# Refining a minibinder against a Streptomyces peptidoglycan binding-like domain

The starting design is an 87-residue helical minibinder modelled against a peptidoglycan binding-like domain-containing protein from Streptomyces, whose sequence here may represent a single domain. All structures and binding effects described below are computed, and none is an experimental measurement.

Target sequence: MAQGPDDICNFTDSRPTLQRGSSGAAVQQAQCYLNQAIGAGLDEDGDFGRLTQSATRDFQRCAGIVVDGRIGAQTWSFLSFWANAPGAPFC

Starting design: EERRKLNEIFRIAQEMVDKNIADEENQKLALEAVESFLKGGPPPPIKFVSKKPASPEERDKALDEFLDEIERKYGIDVSMIRKALKR

Modelled complex:
């Protein structure tokens, strides 16, 4: 929704709900956001596996949002916001 | 610490956008939640009063007024939040 040409992550502007088992460009986007926002160190491989789920939960805890390991509209919004924030990783 | 404050203001602002908040009563509730958080409270989610949906213009005006008041009253730079939530 808020993605533009200045977004630090440019795999897709799609925002589907993601969870363990999801795959594709939206997962690459989320992995890129997690790497930028909290330094998660994920391969941006497009496979929402155990490491991506764990990083999602870590981010959700830091942001104080529901900690379910799934990327819905709320988590996408917070990821985009903090991935694009200047300076050190949010958390 | 400043990132924690900014994160909470962003959460409240995002909820205002998601719920199409444009009325003064709900804006006051949002401002009170920010104040409570800044005074050390771990605020629960805001219980906005159900209203008819606002136009996008009314919603955006209300968001700006909320953010203007945060800047004015607390001196917190909300420019990132404005950018993230505008259109």

The binder meets the target with its first and fourth helices. On helix 1, Arg3 lies against target Trp82 and Phe90 and hydrogen-bonds to the backbone of a target loop. Asn7 hydrogen-bonds to target Trp82 and the backbone of target Ala63. Leu6, Phe10 and Arg11 together cover an aromatic patch formed by target Phe78, Phe81 and Trp82, while Gln14 hydrogen-bonds to target Ser77. From helix 4, Met80, Ile81 and Ala84 gather around target Phe81.

Each step alters the working design, meaning the best one so far, and is judged against it. Residues belong to the binder unless marked as the target's.

## Step 1: Phe10 to Gln, Arg87 to Ala

Changing Phe10 to Gln and Arg87 to Ala is predicted to be severely damaging. Phe10 rests against target Ser77, Phe78 and Phe81, whereas Arg87, at the chain's end, has no consistent partner. The variant cannot be placed reliably on the target. Putting a polar amide against an aromatic surface is the likelier cause, although the substitutions are not tested separately.

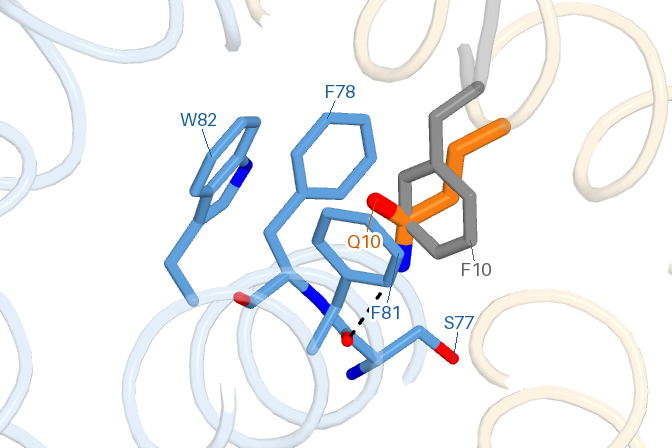
Phe10 to Gln beside target Ser77, Phe78, Phe81 and Trp82, with the old side chain gray, the new one orange and target residues blue. Dashes in these pictures mark polar contacts in a single prediction; the description keeps to bonds found in a majority of the models.

## Step 2: Asn7 to Lys, Phe10 to Leu

With Asn7 to Lys and Phe10 to Leu, the design is expected to be a much weaker binder. Again no trustworthy arrangement emerges, so the starting design stays. Lysine probably cannot reproduce the short amide's hydrogen bonds to target Ala63 and Trp82, and leucine, though hydrophobic, lacks phenylalanine's broad ring. Either loss could be responsible.

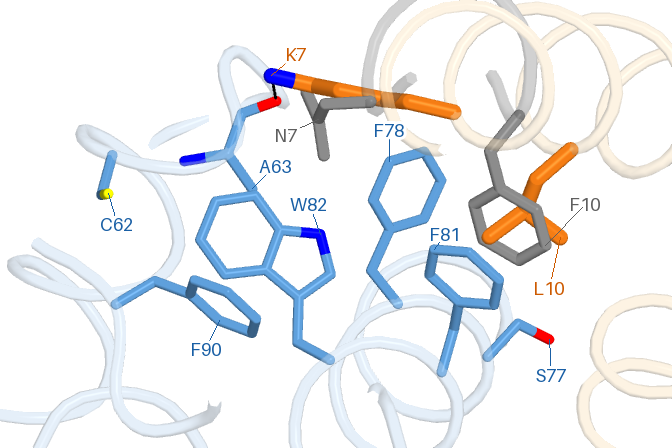
Asn7 to Lys and Phe10 to Leu near target Ala63, Phe78, Phe81 and Trp82.

## Step 3: Arg3 to Trp, Leu85 to Phe

The pairing of Arg3 to Trp and Leu85 to Phe is predicted to be advantageous, and both enter the working design. Arginine's hydrogen bonds to the backbone of target Pro86, Ala88 and Pro89 disappear. Tryptophan keeps the contacts with target Trp82 and Phe90 and adds target Cys62 and Cys91, suggesting that this largely nonpolar site suits a wide ring.

Nearby, Leu6 loses contact with target Phe81, and Asn7 with target Phe90. Position 85, on helix 4, has no steady partner before or after, so Trp3 is the more plausible contributor, though unproven.

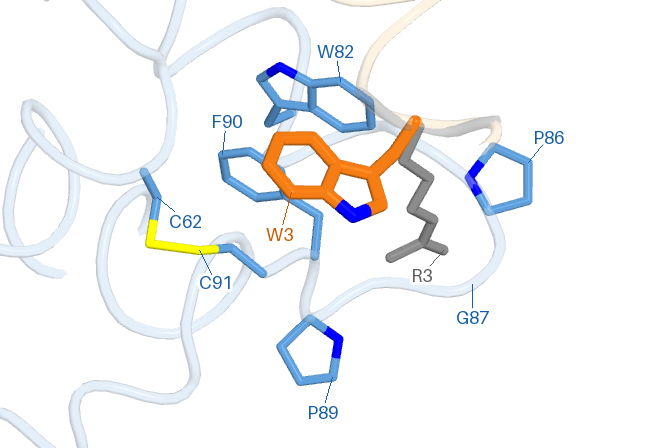
Arg3 to Trp among target Cys62, Trp82, Pro86, Phe90 and Cys91.

## Step 4: Trp3 to Ile, Arg11 to Val

Together, Trp3 to Ile and Arg11 to Val are predicted to destabilize the complex greatly, and neither is kept. They remove the ring beside target Trp82 and Phe90, along with an arginine that now hydrogen-bonds to the backbone of target Gly64 and leans on target Phe78. The new contacts are too uncertain to describe. Both replacements are smaller and branch near the backbone, which may compromise surface coverage and the helix itself.

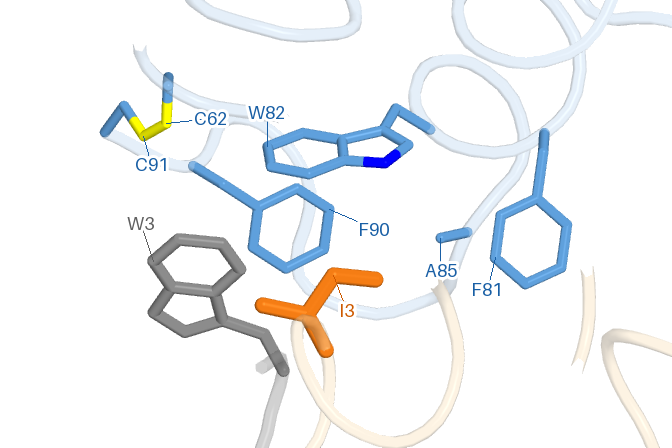
Trp3 to Ile with target Cys62, Trp82, Phe90 and Cys91.

## Step 5: Lys83 to His

Lys83 to His is predicted to be tolerated, with essentially no change in binding. Neither side chain engages the target consistently from this spot on helix 4, which fits the neutral result. The working design retains lysine.

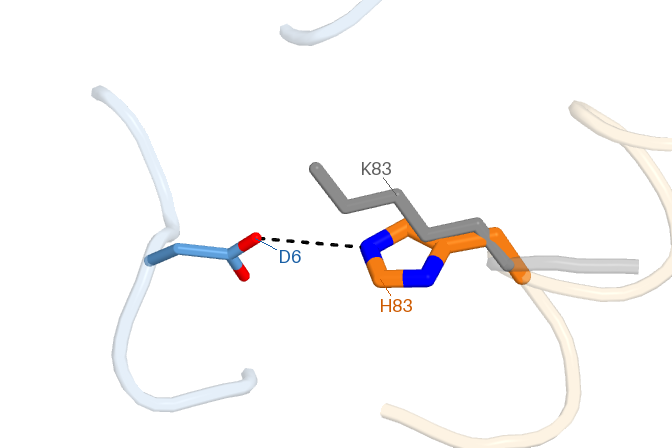
Lys83 to His, shown with target Asp6.

## Step 6: Asn7 to Gln, Met80 to Lys

Changing Asn7 to Gln and Met80 to Lys is expected to reduce affinity sharply, so the pair is dropped. Glutamine is only one methylene longer than asparagine, yet it loses the hydrogen bonds and merely grazes target Phe81 and Trp82. Where Met80 touches target Phe81, Ala85 and Pro86, lysine reaches only the proline.

The binder also shifts, moving Trp3 off target Trp82 and Cys91 and onto target Phe81 and Ala85. An overlong amide and a charge on a nonpolar surface may both contribute.

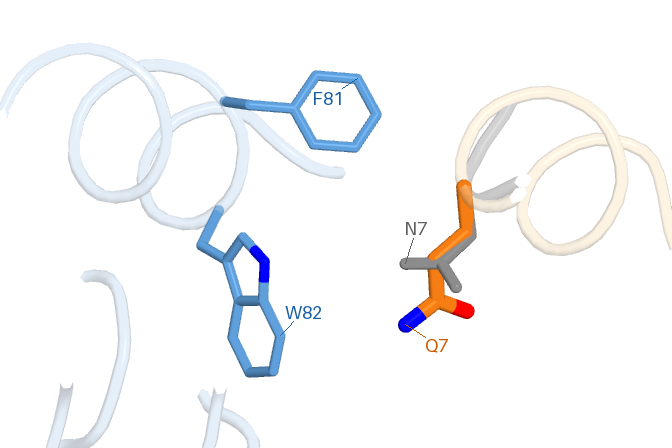
Asn7 to Gln near target Phe81 and Trp82, with the earlier binder superimposed on the new pose.

## Step 7: Arg11 to Gly

The Arg11 to Gly variant is predicted to bind more tightly and becomes the working design. Glycine gives up the hydrogen bond to target Gly64 and only brushes target Phe78. The contacts do not explain this gain, and glycine usually disfavors helices. Because the substitution stands alone, it does show that a modelled hydrogen bond can be dispensable.

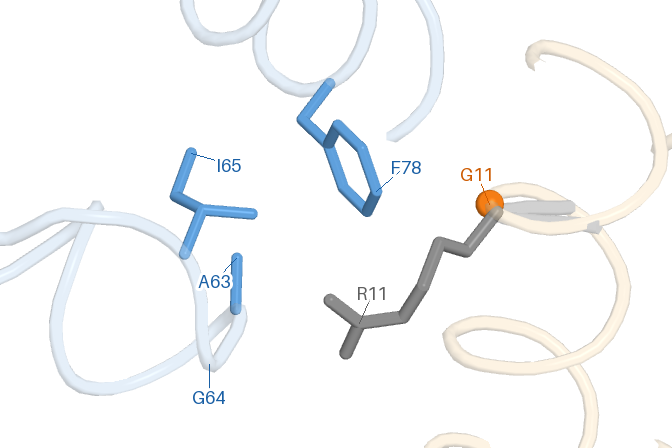
Arg11 to Gly beside target Ala63, Gly64, Ile65 and Phe78.

## Step 8: Lys83 to His

In the design carrying Gly11, Lys83 to His is expected to leave affinity about the same. Histidine now makes glancing contact with target Asp6, apparently too slight to matter. Lysine stays.

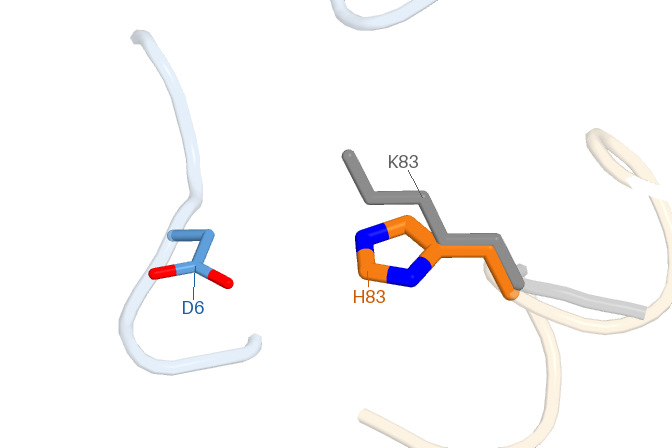
Lys83 to His next to target Asp6.

## Step 9: Met80 to Trp, Ala84 to Phe

Met80 to Trp combined with Ala84 to Phe is predicted to stabilize the complex, and both are carried forward. Trp80 preserves methionine's contacts with target Phe81, Ala85 and Pro86, adds target Met1 and Asn84, and hydrogen-bonds to the backbone of target Phe81. Phe84 stays against that same phenylalanine while exchanging target Met1 for target Ala2 and Ser80. On helix 1, Leu6 regains target Phe81.

The larger rings probably cover this region more fully, and tryptophan offers a hydrogen-bond donor that methionine's side chain lacks. Their separate contributions remain unknown.

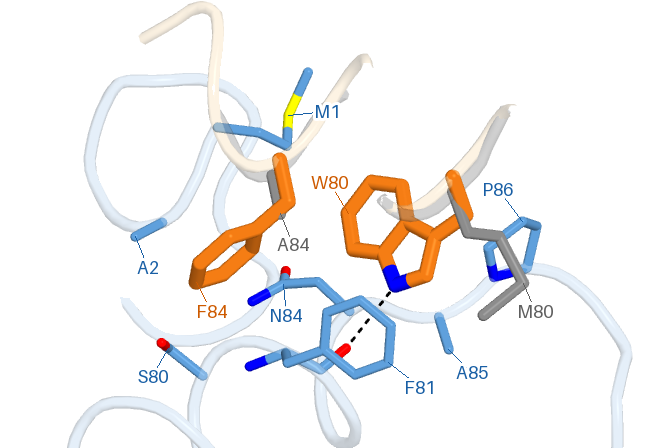
Met80 to Trp and Ala84 to Phe against target Met1, Ala2, Ser80, Phe81, Asn84, Ala85 and Pro86.

## Step 10: Gly11 to Lys, Ile81 to Met

Gly11 to Lys and Ile81 to Met are predicted to be tolerated without benefit, leaving the working design unchanged. Lysine restores the interactions arginine had with target Gly64 and Phe78. Methionine takes isoleucine's place against target Phe81, and Phe84 picks up target Met1. Both positions seem to allow some variation, unless opposing effects cancel.

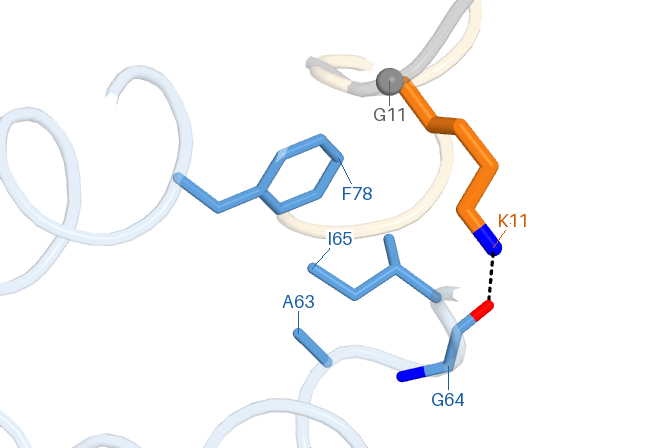
Gly11 to Lys with target Ala63, Gly64, Ile65 and Phe78.

## Step 11: Trp80 to Val, Phe84 to Ala

After Trp80 to Val and Phe84 to Ala, the design is predicted to bind more weakly, so the rings stay. Valine reaches only target Phe81 and Ala85 and makes no hydrogen bond to the target. Alanine touches target Met1 and Phe81 but misses target Ala2 and Ser80, and Leu6 again parts from target Phe81. This supports the inference that broad coverage by helix 4 helps.

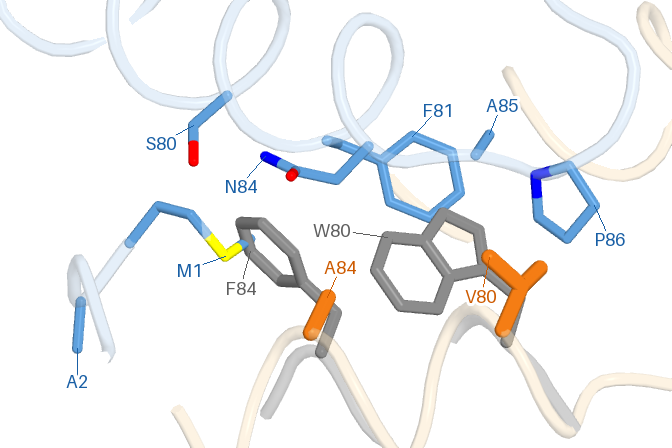
Trp80 to Val and Phe84 to Ala near target Met1, Ala2, Ser80, Phe81 and Ala85.

## Step 12: Lys83 to Leu, Phe84 to Met

The combination of Lys83 to Leu and Phe84 to Met is predicted to be highly damaging and is set aside. Lys83 by now rests on target Met1, a contact leucine does not maintain. Met84 reaches target Met1, Ser80 and Phe81 but not target Ala2. Meanwhile Phe10 gains target Met1, and Leu6 loses target Phe81 and Trp82.

A flexible chain may support the interface less well than a rigid ring, but the local contacts hardly account for so large a loss.

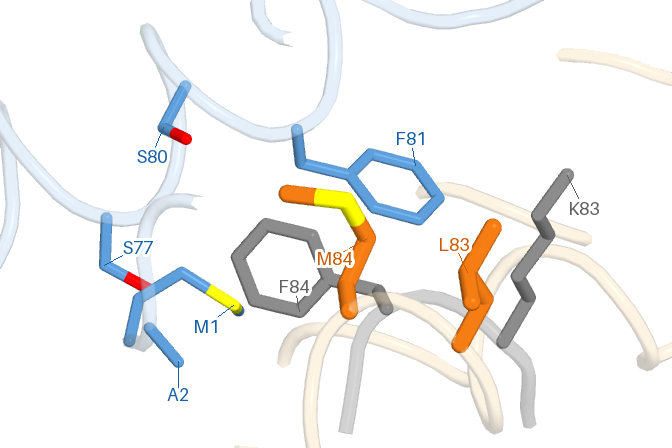
Lys83 to Leu and Phe84 to Met beside target Met1, Ala2, Ser77, Ser80 and Phe81.

## Step 13: Trp3 to Arg, Asn7 to Gln

A far weaker binder is expected from Trp3 to Arg with Asn7 to Gln, and neither is adopted. The variant has no dependable placement on the target. Arginine at position 3 is compatible with the starting interface, so suspicion falls on glutamine, or on disturbing both of these neighbors of target Trp82 at once.

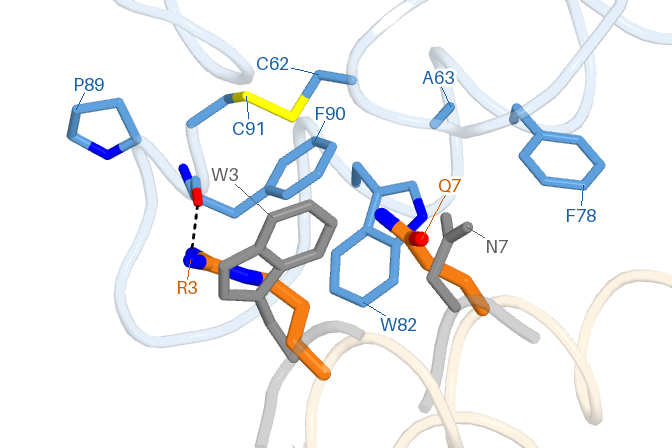
Trp3 to Arg and Asn7 to Gln around target Cys62, Ala63, Trp82 and Phe90.

## Step 14: Asn7 to Ala

Asn7 to Ala alone is expected to reduce affinity drastically, so asparagine remains. Alanine touches target Phe78 and Phe81, but its methyl group cannot hydrogen-bond to target Ala63 or Trp82. The binder moves, separating Trp3 from target Cys91, Leu6 from target Trp82, and Phe10 from target Ser77.

This isolates the importance of Asn7, whose hydrogen bonds probably hold helix 1 in register. The lysine and glutamine variants fit that reading, although each carries another substitution.

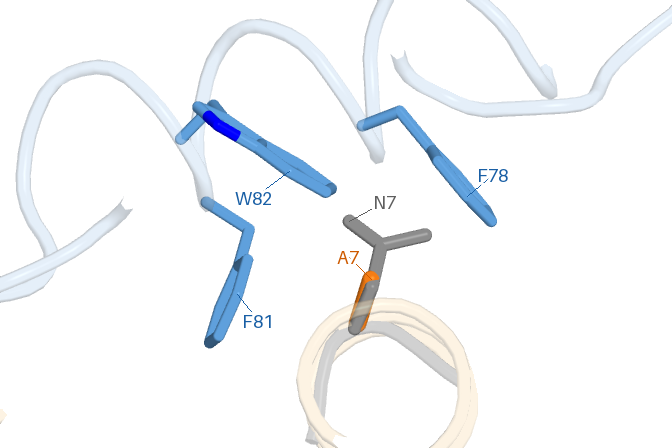
Asn7 to Ala near target Phe78, Phe81 and Trp82, with the earlier binder overlaid on the new pose.

## Step 15: Asn7 to Gln, Phe84 to Ala

Asn7 to Gln together with Phe84 to Ala is predicted to destabilize the complex severely, and the pair is discarded. The binder's position becomes too uncertain to assign contacts. Ala84 also appears in the starting design and in the milder loss of step 11, which points toward the change at position 7 as the larger problem.

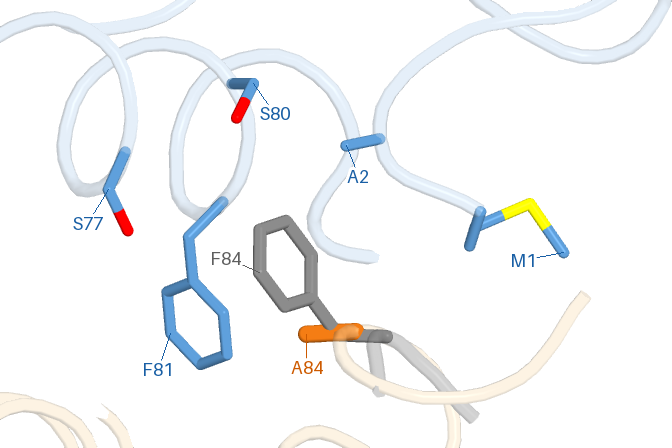
Phe84 to Ala beside target Met1, Ala2, Ser80 and Phe81, with the variant superimposed on the earlier design's pose.

## Step 16: Ile81 to Val, Phe84 to Leu

With Ile81 to Val and Phe84 to Leu, the design is predicted to bind much more weakly, and neither is retained. Both new side chains still meet target Phe81, but leucine misses target Ala2 and Ser80. On helix 1, Leu6 loses target Phe81 and Trp82, and Asn7 no longer nestles against target Ala63. Modest trimming of helix 4 may therefore unsettle the neighboring helix's fit.

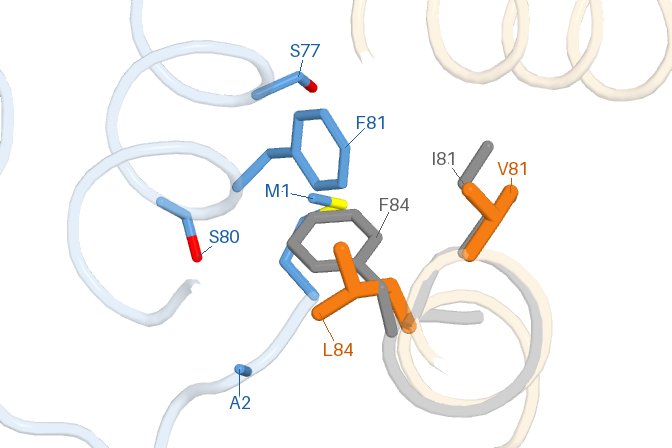
Ile81 to Val and Phe84 to Leu with target Met1, Ala2, Ser77, Ser80 and Phe81.

## The resulting design

The best design is the one reached in step 9, expected to be a much stronger binder than the start. It carries Arg3 to Trp, Arg11 to Gly, Met80 to Trp, Ala84 to Phe and Leu85 to Phe.

Final design: EEWRKLNEIFGIAQEMVDKNIADEENQKLALEAVESFLKGGPPPPIKFVSKKPASPEERDKALDEFLDEIERKYGIDVSWIRKFFKR

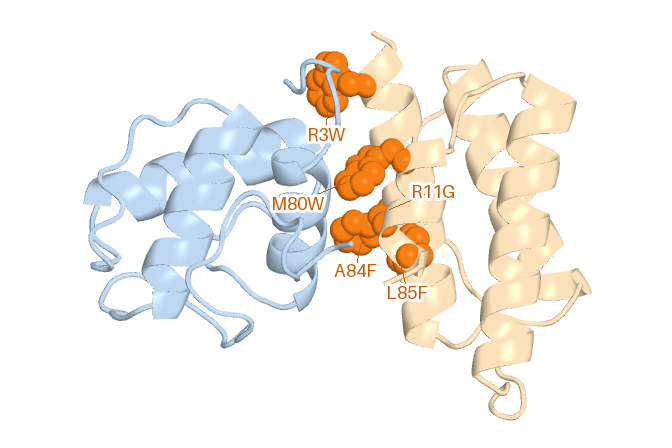
The final complex, with the target pale blue, the binder pale orange and side chains that differ from the start as orange spheres.

## What this target wants from a binder

The predictions favor aromatic side chains surrounding a precisely sized polar anchor. The best-supported choice is Asn7, hydrogen-bonded to target Ala63 and Trp82. On either side, they favor Trp3 against target Cys62, Trp82, Phe90 and Cys91, and Phe10 against target Phe78 and Phe81. Hydrophobic Leu6 and polar Gln14 complete this face, though neither is varied.

On helix 4, the favored arrangement places large rings at positions 80 and 84 around target Phe81, with isoleucine or methionine at 81. Position 11 needs no side chain, and position 83 accepts histidine in the designs where it is tried.

The predictions argue against replacing Asn7, even with glutamine. On the less direct evidence of paired substitutions, they also argue against a charge at position 80 and against exchanging the rings at 3, 10, 80 and 84 for smaller or more polar side chains.